The binder covers a patch of the EXLDI protein from Atopobium minutum that runs from the edge of a β-sheet, across an arginine-bearing face, to helices and loops rich in tryptophan. It is an 82-residue minibinder that meets this surface with a short strand and two helices. All structures and binding effects here come from computation rather than experiment.

Target sequence: MDDLFEEVHVTLYKDDVECEKVFKGKLVGRCQQHVEGFEIVYRLYETPRQKLACVVRKNPAWSASASFKDETWGEMAQDSNWWKPQYQLHIADNYEELEQLIGQDVVHVLQKSSAPKKVEYLDI

Starting binder sequence: SNEIVAITEEEDEIIDIGQDTIIVLFELLRDATNAKEPDKKIIRLIIDSVPGSPKFLEEFRKEIVKGYARSEAAANGIELPQ

Structure prediction before any mutation:
């Protein structure tokens, strides 16, 4: 019984130029990490050609922004490099290669977080 | 950097919705600030809507509108009244 693959869109920025990558994937693991005031979210997909695709999103930990003064908000809004999430896409043939790209500790948690997605097709 | 935590599908969805909302608010704030005729009342409203601001927390408690507000509060560690 095949799991449902979904269309995954990843927006990358290189020198302020937007580039969108699109692939088909089934989400098999997810985790997060907080580092130095940033939140990093990992989403691991299996592709139809049995590759591993890991989408990494880094954004500010928004709970830390509560102390900004009113006039600071306008200035911070001009710095889109700060408030826009930064994405990375890592593609690997297997978990060993993925460990080299994103680290053994992250891959370990991603593998433990894998759970089958339950899909119910309604006949209505 | 050593605290890597697995997240559930529900937690992931809440995080994702919250981040999308914040991006929209910052885009609106940037655009409102750069308008030829900036409207200070609109700019204030946007600032007060940013998660984590004191005004946002106050309005969030008073207004439970469309499921997104509950998801946003949970993603930012904010406790909602019933």
């Amino acid at each position: 019984m095949d799991d449902l693959f979904e269309e995954v869109h990843v927006t990358l920025y290189k020198d302020d130029v937007e580039c969108e990558k699109v692939f088909k994937g089934k989400l098999v693991g997810r985790c997060q990490q907080h580092v130095e005031g940033f939140e990093i979210v990992y989403r691991l997909y299996e592709t139809p050609r049995q590759k591993l695709a890991c989408v990494v999103r880094k954004n500010p930990a928004w709970s830390a922004s509560a102390s900004f003064k009113d006039e600071t908000w306008g200035e911070m809004a001009q710095d889109s490099n700060w408030w826009k999430p930064q994405y990375q896409l890592h593609i690997a043939d297997n978990y060993e290669e993925l460990e080299q790209l994103i680290g053994q500790d992250v891959v370990h948690v991603l593998q433990k977080s894998s759970a089958p997605k339950k899909v119910e097709y309604l006949d209505i | 950097s050593n605290e890597i935590v697995a997240i559930t599908e529900e937690e992931d969805e809440i995080i994702d919705i919250g981040q999308d909302t914040i991006i929209v608010l910052f885009e609106l704030l940037r655009d409102a600030t750069n308008a030829k005729e900036p409207d200070k009342k609109i700019i204030r409203l946007i600032i007060d809507s940013v998660p984590g601001s004191p005004k946002f927390l106050e309005e969030f408690r008073k207004e439970i509108v469309k499921g997104y507000a509950r998801s946003e509060a949970a993603a930012n560690g904010i406790e909602l009244p019933q």

At the start, the binder's strand pairs with the target's backbone around Gln32. Its first helix runs past target Arg30, Arg43 and Arg57 toward Trp62 and Trp83, and its second helix lies against target Asp70 and Trp73. Each candidate carries edits to the best binder so far, called the parent, and is compared with it.

## Candidate 1

Leucine goes in place of Pro51, a second-helix residue with no steady hold on the target. The modelled interface improves, and this candidate becomes the parent. Leu51 packs against target Ala66 and Trp73. The likely benefit is added nonpolar contact, and removing a proline may also steady the helix.

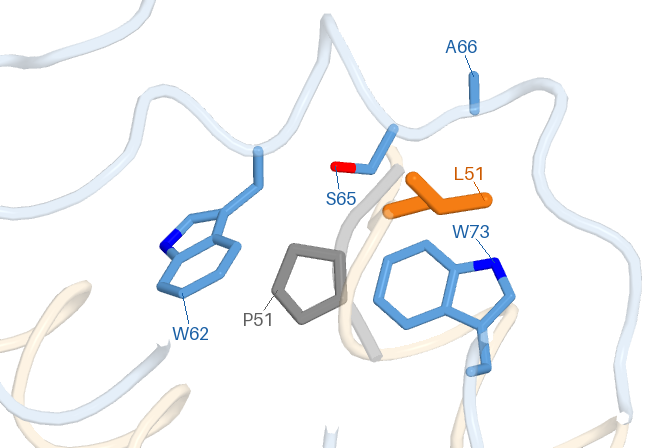
Leucine (orange) in place of Pro51 (gray), with target Trp62, Ser65, Ala66 and Trp73 in blue. Dashes in these pictures mark polar contacts in a single prediction; the text counts only contacts that most of the models share.

## Candidate 2

The edits are glycine in place of loop residue Lys36 and arginine in place of second-helix Gly67. Neither original makes steady contact with the target. The predicted effect is negative. The new residues make none either, but the binder shifts, and its Arg44, Ile47 and Val50 lose contacts with target Asp70 and Trp73. That loosening may explain the result, though its cause is unclear.

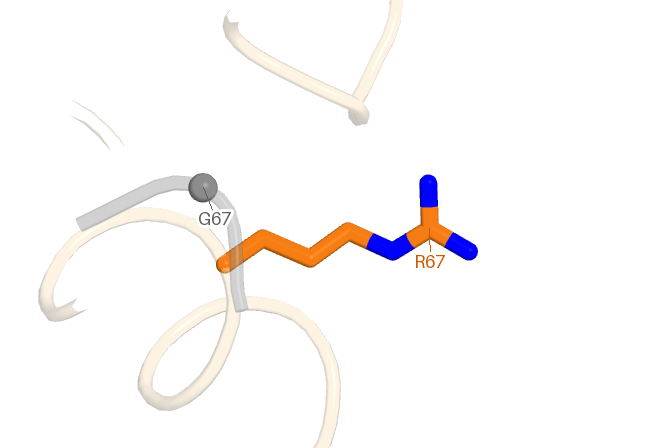
Arginine in place of Gly67, with the parent laid onto the new pose and no target residue close enough to draw.

## Candidate 3

This candidate has glutamate in place of Thr8, asparagine in place of Asp12, glycine in place of Val50 and histidine in place of Leu51. In the parent, Thr8 grazes target Arg30, Asp12 forms salt bridges with target Arg30 and Arg43, and Val50 and Leu51 both touch target Trp73.

The predicted loss is large. The binder can no longer be placed reliably, so new contacts cannot be read. Removing a paired charge and nonpolar packing together plausibly weakens two separate anchors.

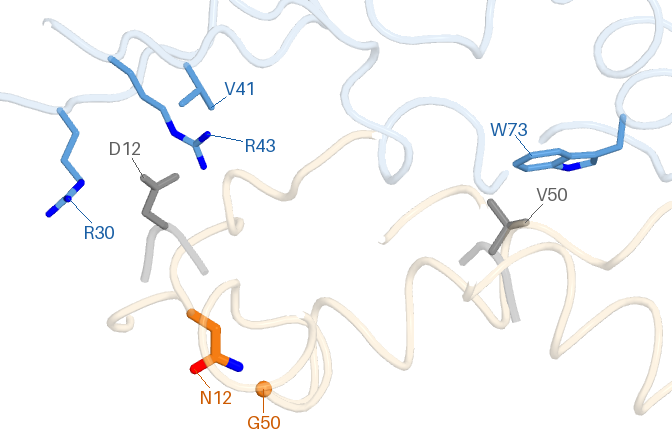
Asparagine in place of Asp12 and glycine in place of Val50, laid onto the parent's pose beside target Arg30, Arg43 and Trp73.

## Candidate 4

Here alanine goes in place of Ile4, methionine in place of Ile23, glycine in place of Phe26 and asparagine in place of Glu27. Ile4 sits among target Cys31, Gln33, Asp105, Val106 and Val109. The others, on the first helix, all touch target Trp83, and Phe26 also reaches Trp62, Trp73, Ala77 and Trp82.

Predicted binding is reduced. Ala4 keeps only the target's valines, Met23 touches just its Pro85, Gly26 hardly reaches Trp83 and Asn27 loses contact. Emptying the space among the tryptophans is a likely cost, although no edit is isolated.

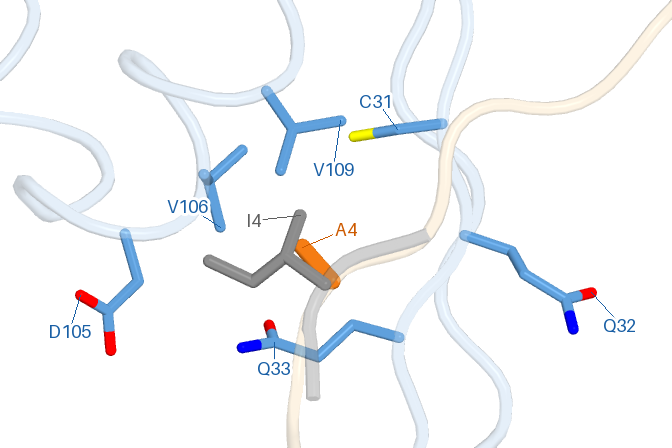
Alanine in place of Ile4, with target Cys31, Gln33, Asp105, Val106 and Val109.

## Candidate 5

Leucine goes in place of Ile15, which only brushes target Gln32, Val41 and Arg57 from the first helix. Predicted binding is essentially unchanged. Leu15 skims the same residues and Glu39, suggesting that the fit is loose enough for either shape.

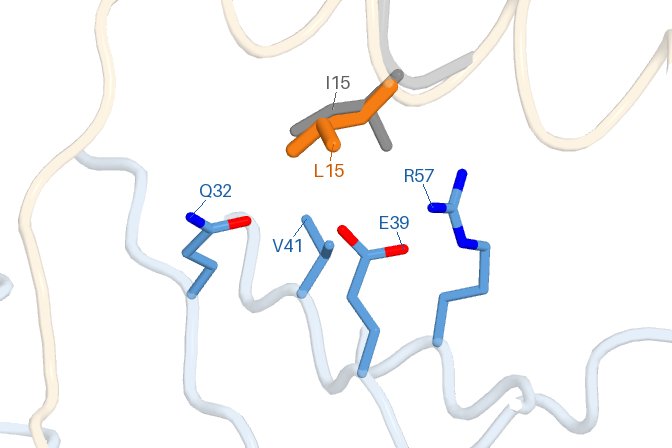
Leucine in place of Ile15, near target Gln32, Glu39, Val41 and Arg57.

## Candidate 6

The edit is aspartate in place of Glu3, a strand residue in faint contact with target Gln32, Gln33 and His34. The predicted effect is neutral. Asp3 keeps the charge and the same light contacts, so side-chain length seems to matter little here.

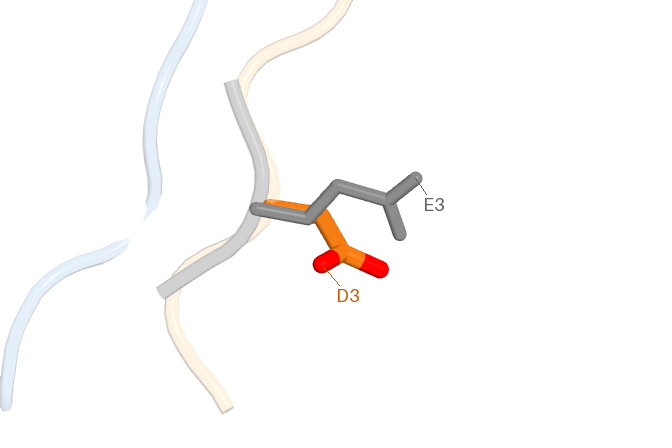
Aspartate in place of Glu3, with no target residue close enough to draw.

## Candidate 7

Methionine goes in place of Asn34, which hydrogen-bonds to target Gln78, and glutamate in place of Arg44, which forms a salt bridge with target Asp70. The modelled interface deteriorates. Met34 merely rests against Gln78, Glu44 loses contact, and the binder shifts, loosening its second helix. An acid facing Asp70 is probably unfavorable, but the lost hydrogen bond may contribute too.

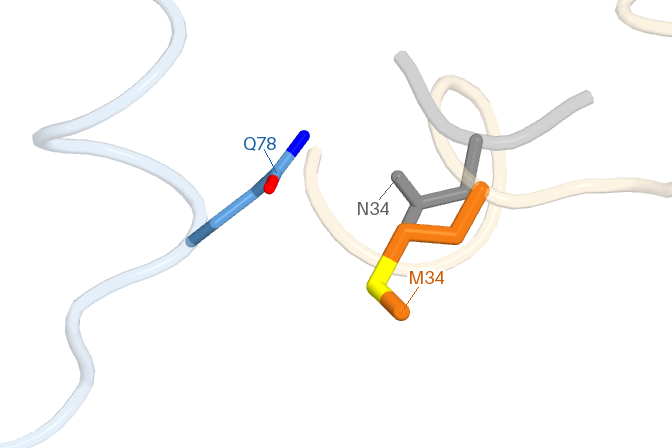
Methionine in place of Asn34, beside target Gln78.

## Candidate 8

This candidate has valine in place of Ala6, which touches target Ser113, and leucine in place of Ile7, which lies over target Arg30, Cys31 and Gln32. It is level with the parent by the score. Both new residues keep those contacts, including the backbone hydrogen bond from position 7 to target Arg30, so these conservative edits appear to be tolerated.

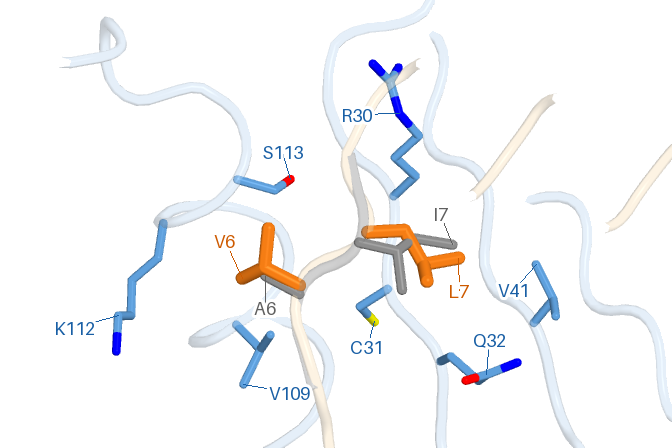
Valine in place of Ala6 and leucine in place of Ile7, with target Arg30, Cys31, Gln32 and Ser113.

## Candidate 9

Glutamate goes in place of Ile23, which lies against target Trp83 and Pro85, and methionine in place of Pro54, a second-helix residue without steady contact. The result is a large predicted gain, and this is the new parent.

Glu23 keeps the old packing, while Met54 reaches target Trp62 and Trp73. Elsewhere, binder Asp20 gains a salt bridge with target Arg57, and binder Glu3 a backbone hydrogen bond with target His34. Flexible, nonpolar methionine suits a gap between aromatic rings and is the likelier contributor, but the edits are not tested separately.

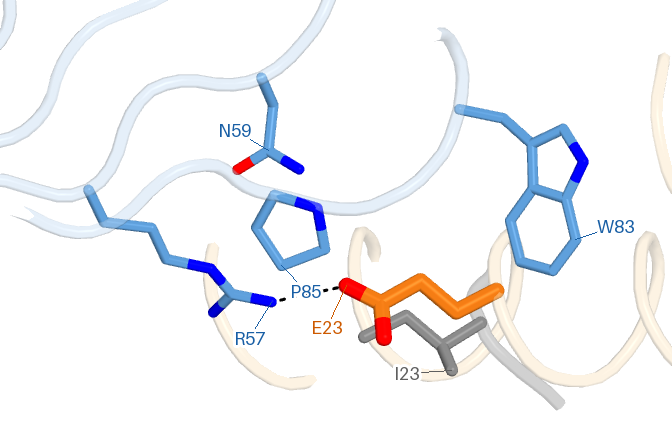
Glutamate in place of Ile23, with target Arg57, Asn59, Trp83 and Pro85.

## Candidate 10

The edits are leucine in place of Glu3, valine in place of Ile47, tryptophan in place of Met54 and valine in place of Glu58. In the parent, Glu3 pairs with the target's backbone at His34 and Glu58 hydrogen-bonds to it at Ala64. Ile47 touches target Asp70 and Trp73, and Met54 spans Trp62 and Trp73.

This candidate is inferior by the score. Both hydrogen bonds disappear, and Val47 loses Asp70. Trp54 leaves target Trp73 to lie along Ala61, Trp62, Ser63 and Ala66, bonding to the Trp62 backbone. Its ring may be too bulky for the methionine's space, though the other edits could share the cost.

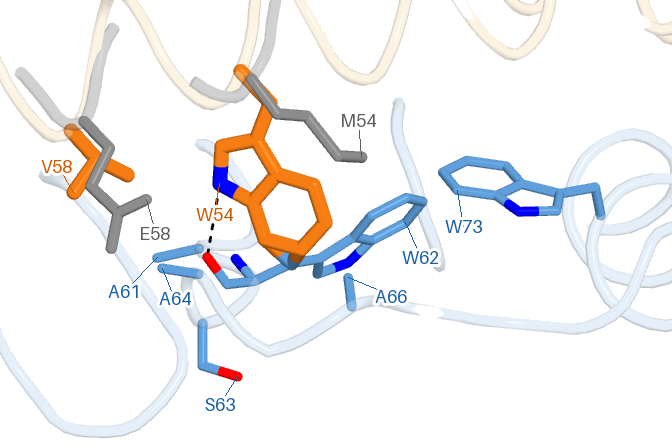
Tryptophan in place of Met54 and valine in place of Glu58, with target Trp62, Ala64, Ala66 and Trp73.

## Candidate 11

Threonine goes in place of Ile4, serine in place of Val5, methionine in place of Ile7 and alanine in place of Glu23. The first three line the target's sheet edge from Arg30 to Gln33, and Glu23 touches target Trp83 and Pro85.

Predicted binding holds steady. Thr4 packs less widely but hydrogen-bonds to target Gln33, Ser5 and Met7 retain the backbone pairing, and Ala23 still touches Trp83. The strand seems to rely heavily on its backbone, and glutamate looks dispensable at position 23 in this combination.

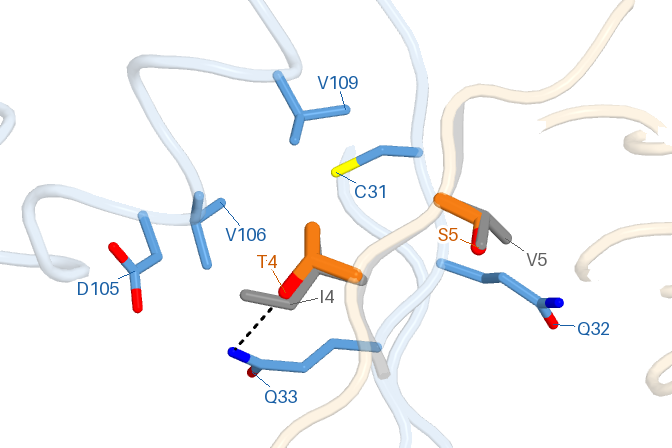
Threonine in place of Ile4 and serine in place of Val5, with target Cys31, Gln32, Gln33 and Val109.

## Candidate 12

This candidate has threonine in place of both Ile14 and Glu23, serine in place of Asp39 and proline in place of Met54. Ile14 and Asp39 have no steady target contact, Glu23 meets target Trp83 and Pro85, and Met54 meets Trp62 and Trp73.

The modelled interface deteriorates sharply. Thr23 keeps only Trp83, the other new residues make no steady contact, and binder Asp20 loses its salt bridge. Since alanine was tolerated at position 23, the returning proline is the leading suspect.

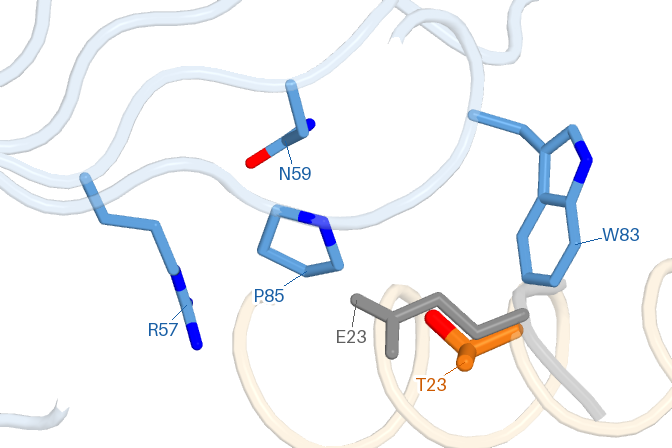
Threonine in place of Glu23, with target Arg57, Asn59, Trp83 and Pro85.

## Candidate 13

Leucine goes in place of Val50, which touches target Trp73, and arginine in place of Glu58, which hydrogen-bonds to the target's Ala64 backbone. There is neither a predicted gain nor a loss. Leu50 stays on Trp73, and Arg58 bonds to the Trp62 backbone instead. Backbone offers both donors and acceptors, which may be why either charge fits.

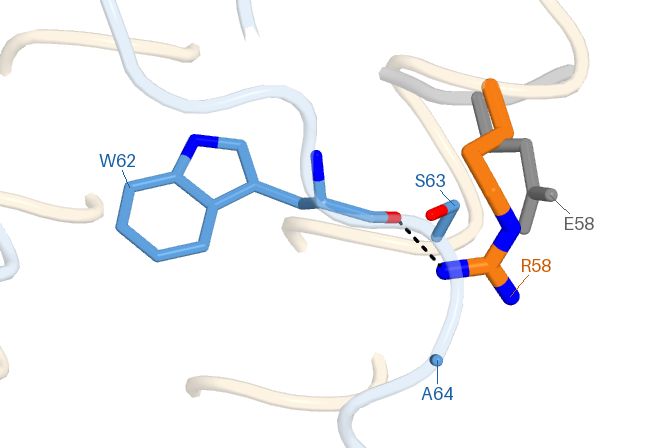
Arginine in place of Glu58, beside target Trp62, Ser63 and Ala64.

## Candidate 14

The edit is lysine in place of Glu37, a loop residue that does not steadily touch the target. The predicted effect is negligible. Lys37 also stays clear, so the reversed charge probably faces solvent.

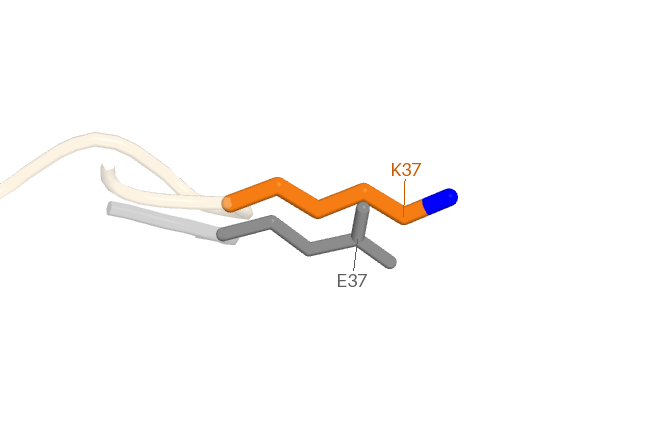
Lysine in place of Glu37, with no target residue close enough to draw.

## Candidate 15

Glycine goes in place of Lys36, asparagine in place of Asp39, threonine in place of Ile64 and arginine in place of Gly67. Of the originals, only Ile64 reaches the target, grazing Gln32. Predicted binding is improved, and all four edits pass into the new parent.

None of the new residues makes steady contact, although binder Glu23 gains a salt bridge with target Lys84. Gly36 and Arg67 gave a predicted loss in candidate 2, so their surroundings appear to matter. The contacts do not really explain this gain.

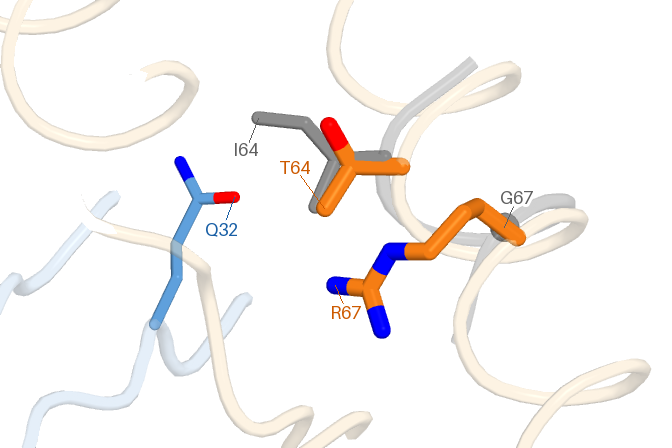
Threonine in place of Ile64 and arginine in place of Gly67, with target Gln32.

## Candidate 16

Tryptophan goes in place of Ile7, which covers target Arg30, Cys31 and Gln32. The result is a predicted loss. Trp7 keeps its backbone bond to target Arg30 but leaves Cys31 for Glu39 and Val41, while binder Glu3 and Glu23 lose their bonds to target His34 and Lys84. Leucine and methionine were tolerated here, so the broad, rigid ring probably disturbs the fit.

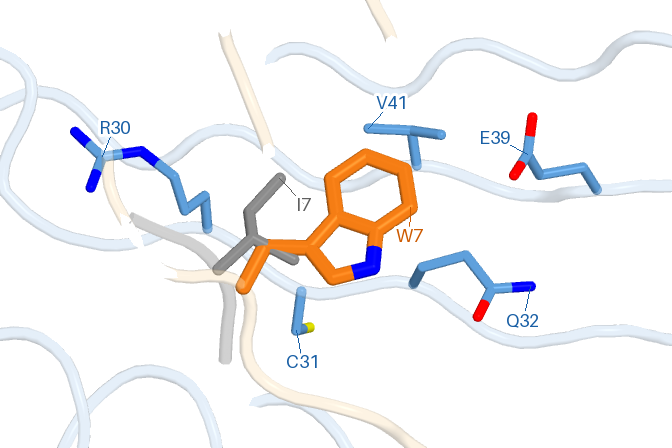
Tryptophan in place of Ile7, with target Arg30, Cys31, Gln32, Glu39 and Val41.

## Candidate 17

Serine goes in place of Glu3, whose backbone pairs with target His34. The modelled interface is about as good as before. Ser3 keeps that hydrogen bond, which evidently needs no acidic side chain.

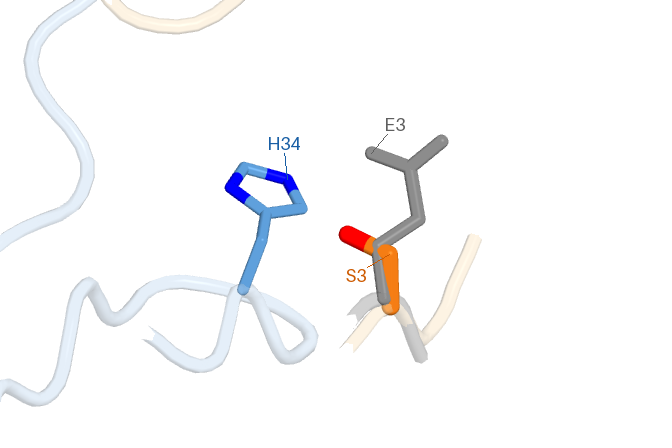
Serine in place of Glu3, beside target His34.

## Candidate 18

The edits are proline in place of Asp20, valine in place of Ile22, glutamine in place of Arg44 and valine in place of Ile47. Asp20 and Arg44 form salt bridges with target Arg57 and Asp70, respectively. Ile22 touches target Trp62, and Ile47 touches Asp70 and Trp73.

The predicted effect is strongly negative. Both salt bridges vanish, and although the valines keep their tryptophan contacts, binder Phe26 loses target Trp62. Proline may also distort the first helix, but the causes cannot be separated.

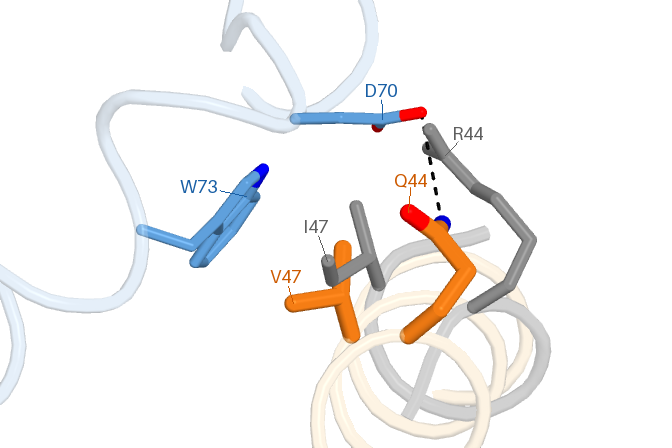
Glutamine in place of Arg44 and valine in place of Ile47, with target Asp70 and Trp73.

## What the target asks of a binder

The best design is candidate 15, which also carries the edits of candidates 1 and 9. It is far superior to the start by the score, and its interface is predicted with confidence.

Final binder sequence: SNEIVAITEEEDEIIDIGQDTIEVLFELLRDATNAGEPNKKIIRLIIDSVLGSMKFLEEFRKETVKRYARSEAAANGIELPQ

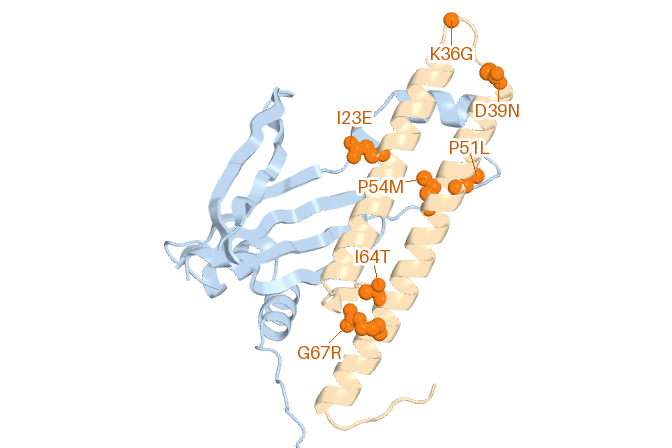
The final complex, with the target in pale blue, the binder in pale orange and side chains that differ from the start as orange spheres.

The predictions favor nonpolar side chains around the target's tryptophans. Binder Phe26 sits at the center, Ile22 meets Trp62, and Leu29, Ile47, Val50 and Leu51 cover Trp73, with Met54 spanning both rings. Only the leucine at position 51 is shown to help on its own.

They also favor complementary charges: acids at binder positions 12, 16 and 20 facing target Arg30, Arg43 and Arg57, and arginine at 44 facing target Asp70. At the sheet edge, binder positions 3, 5 and 7 supply backbone hydrogen bonds and accept some variety, with an aliphatic residue or methionine suiting position 7.

The predictions argue against tryptophan at position 7 and proline at 51. On the weaker evidence of combined edits, they also discourage proline at 20 or 54, tryptophan at 54, glycine at 26 or 50, and removing the charges that pair with the target at 12, 20 and 44.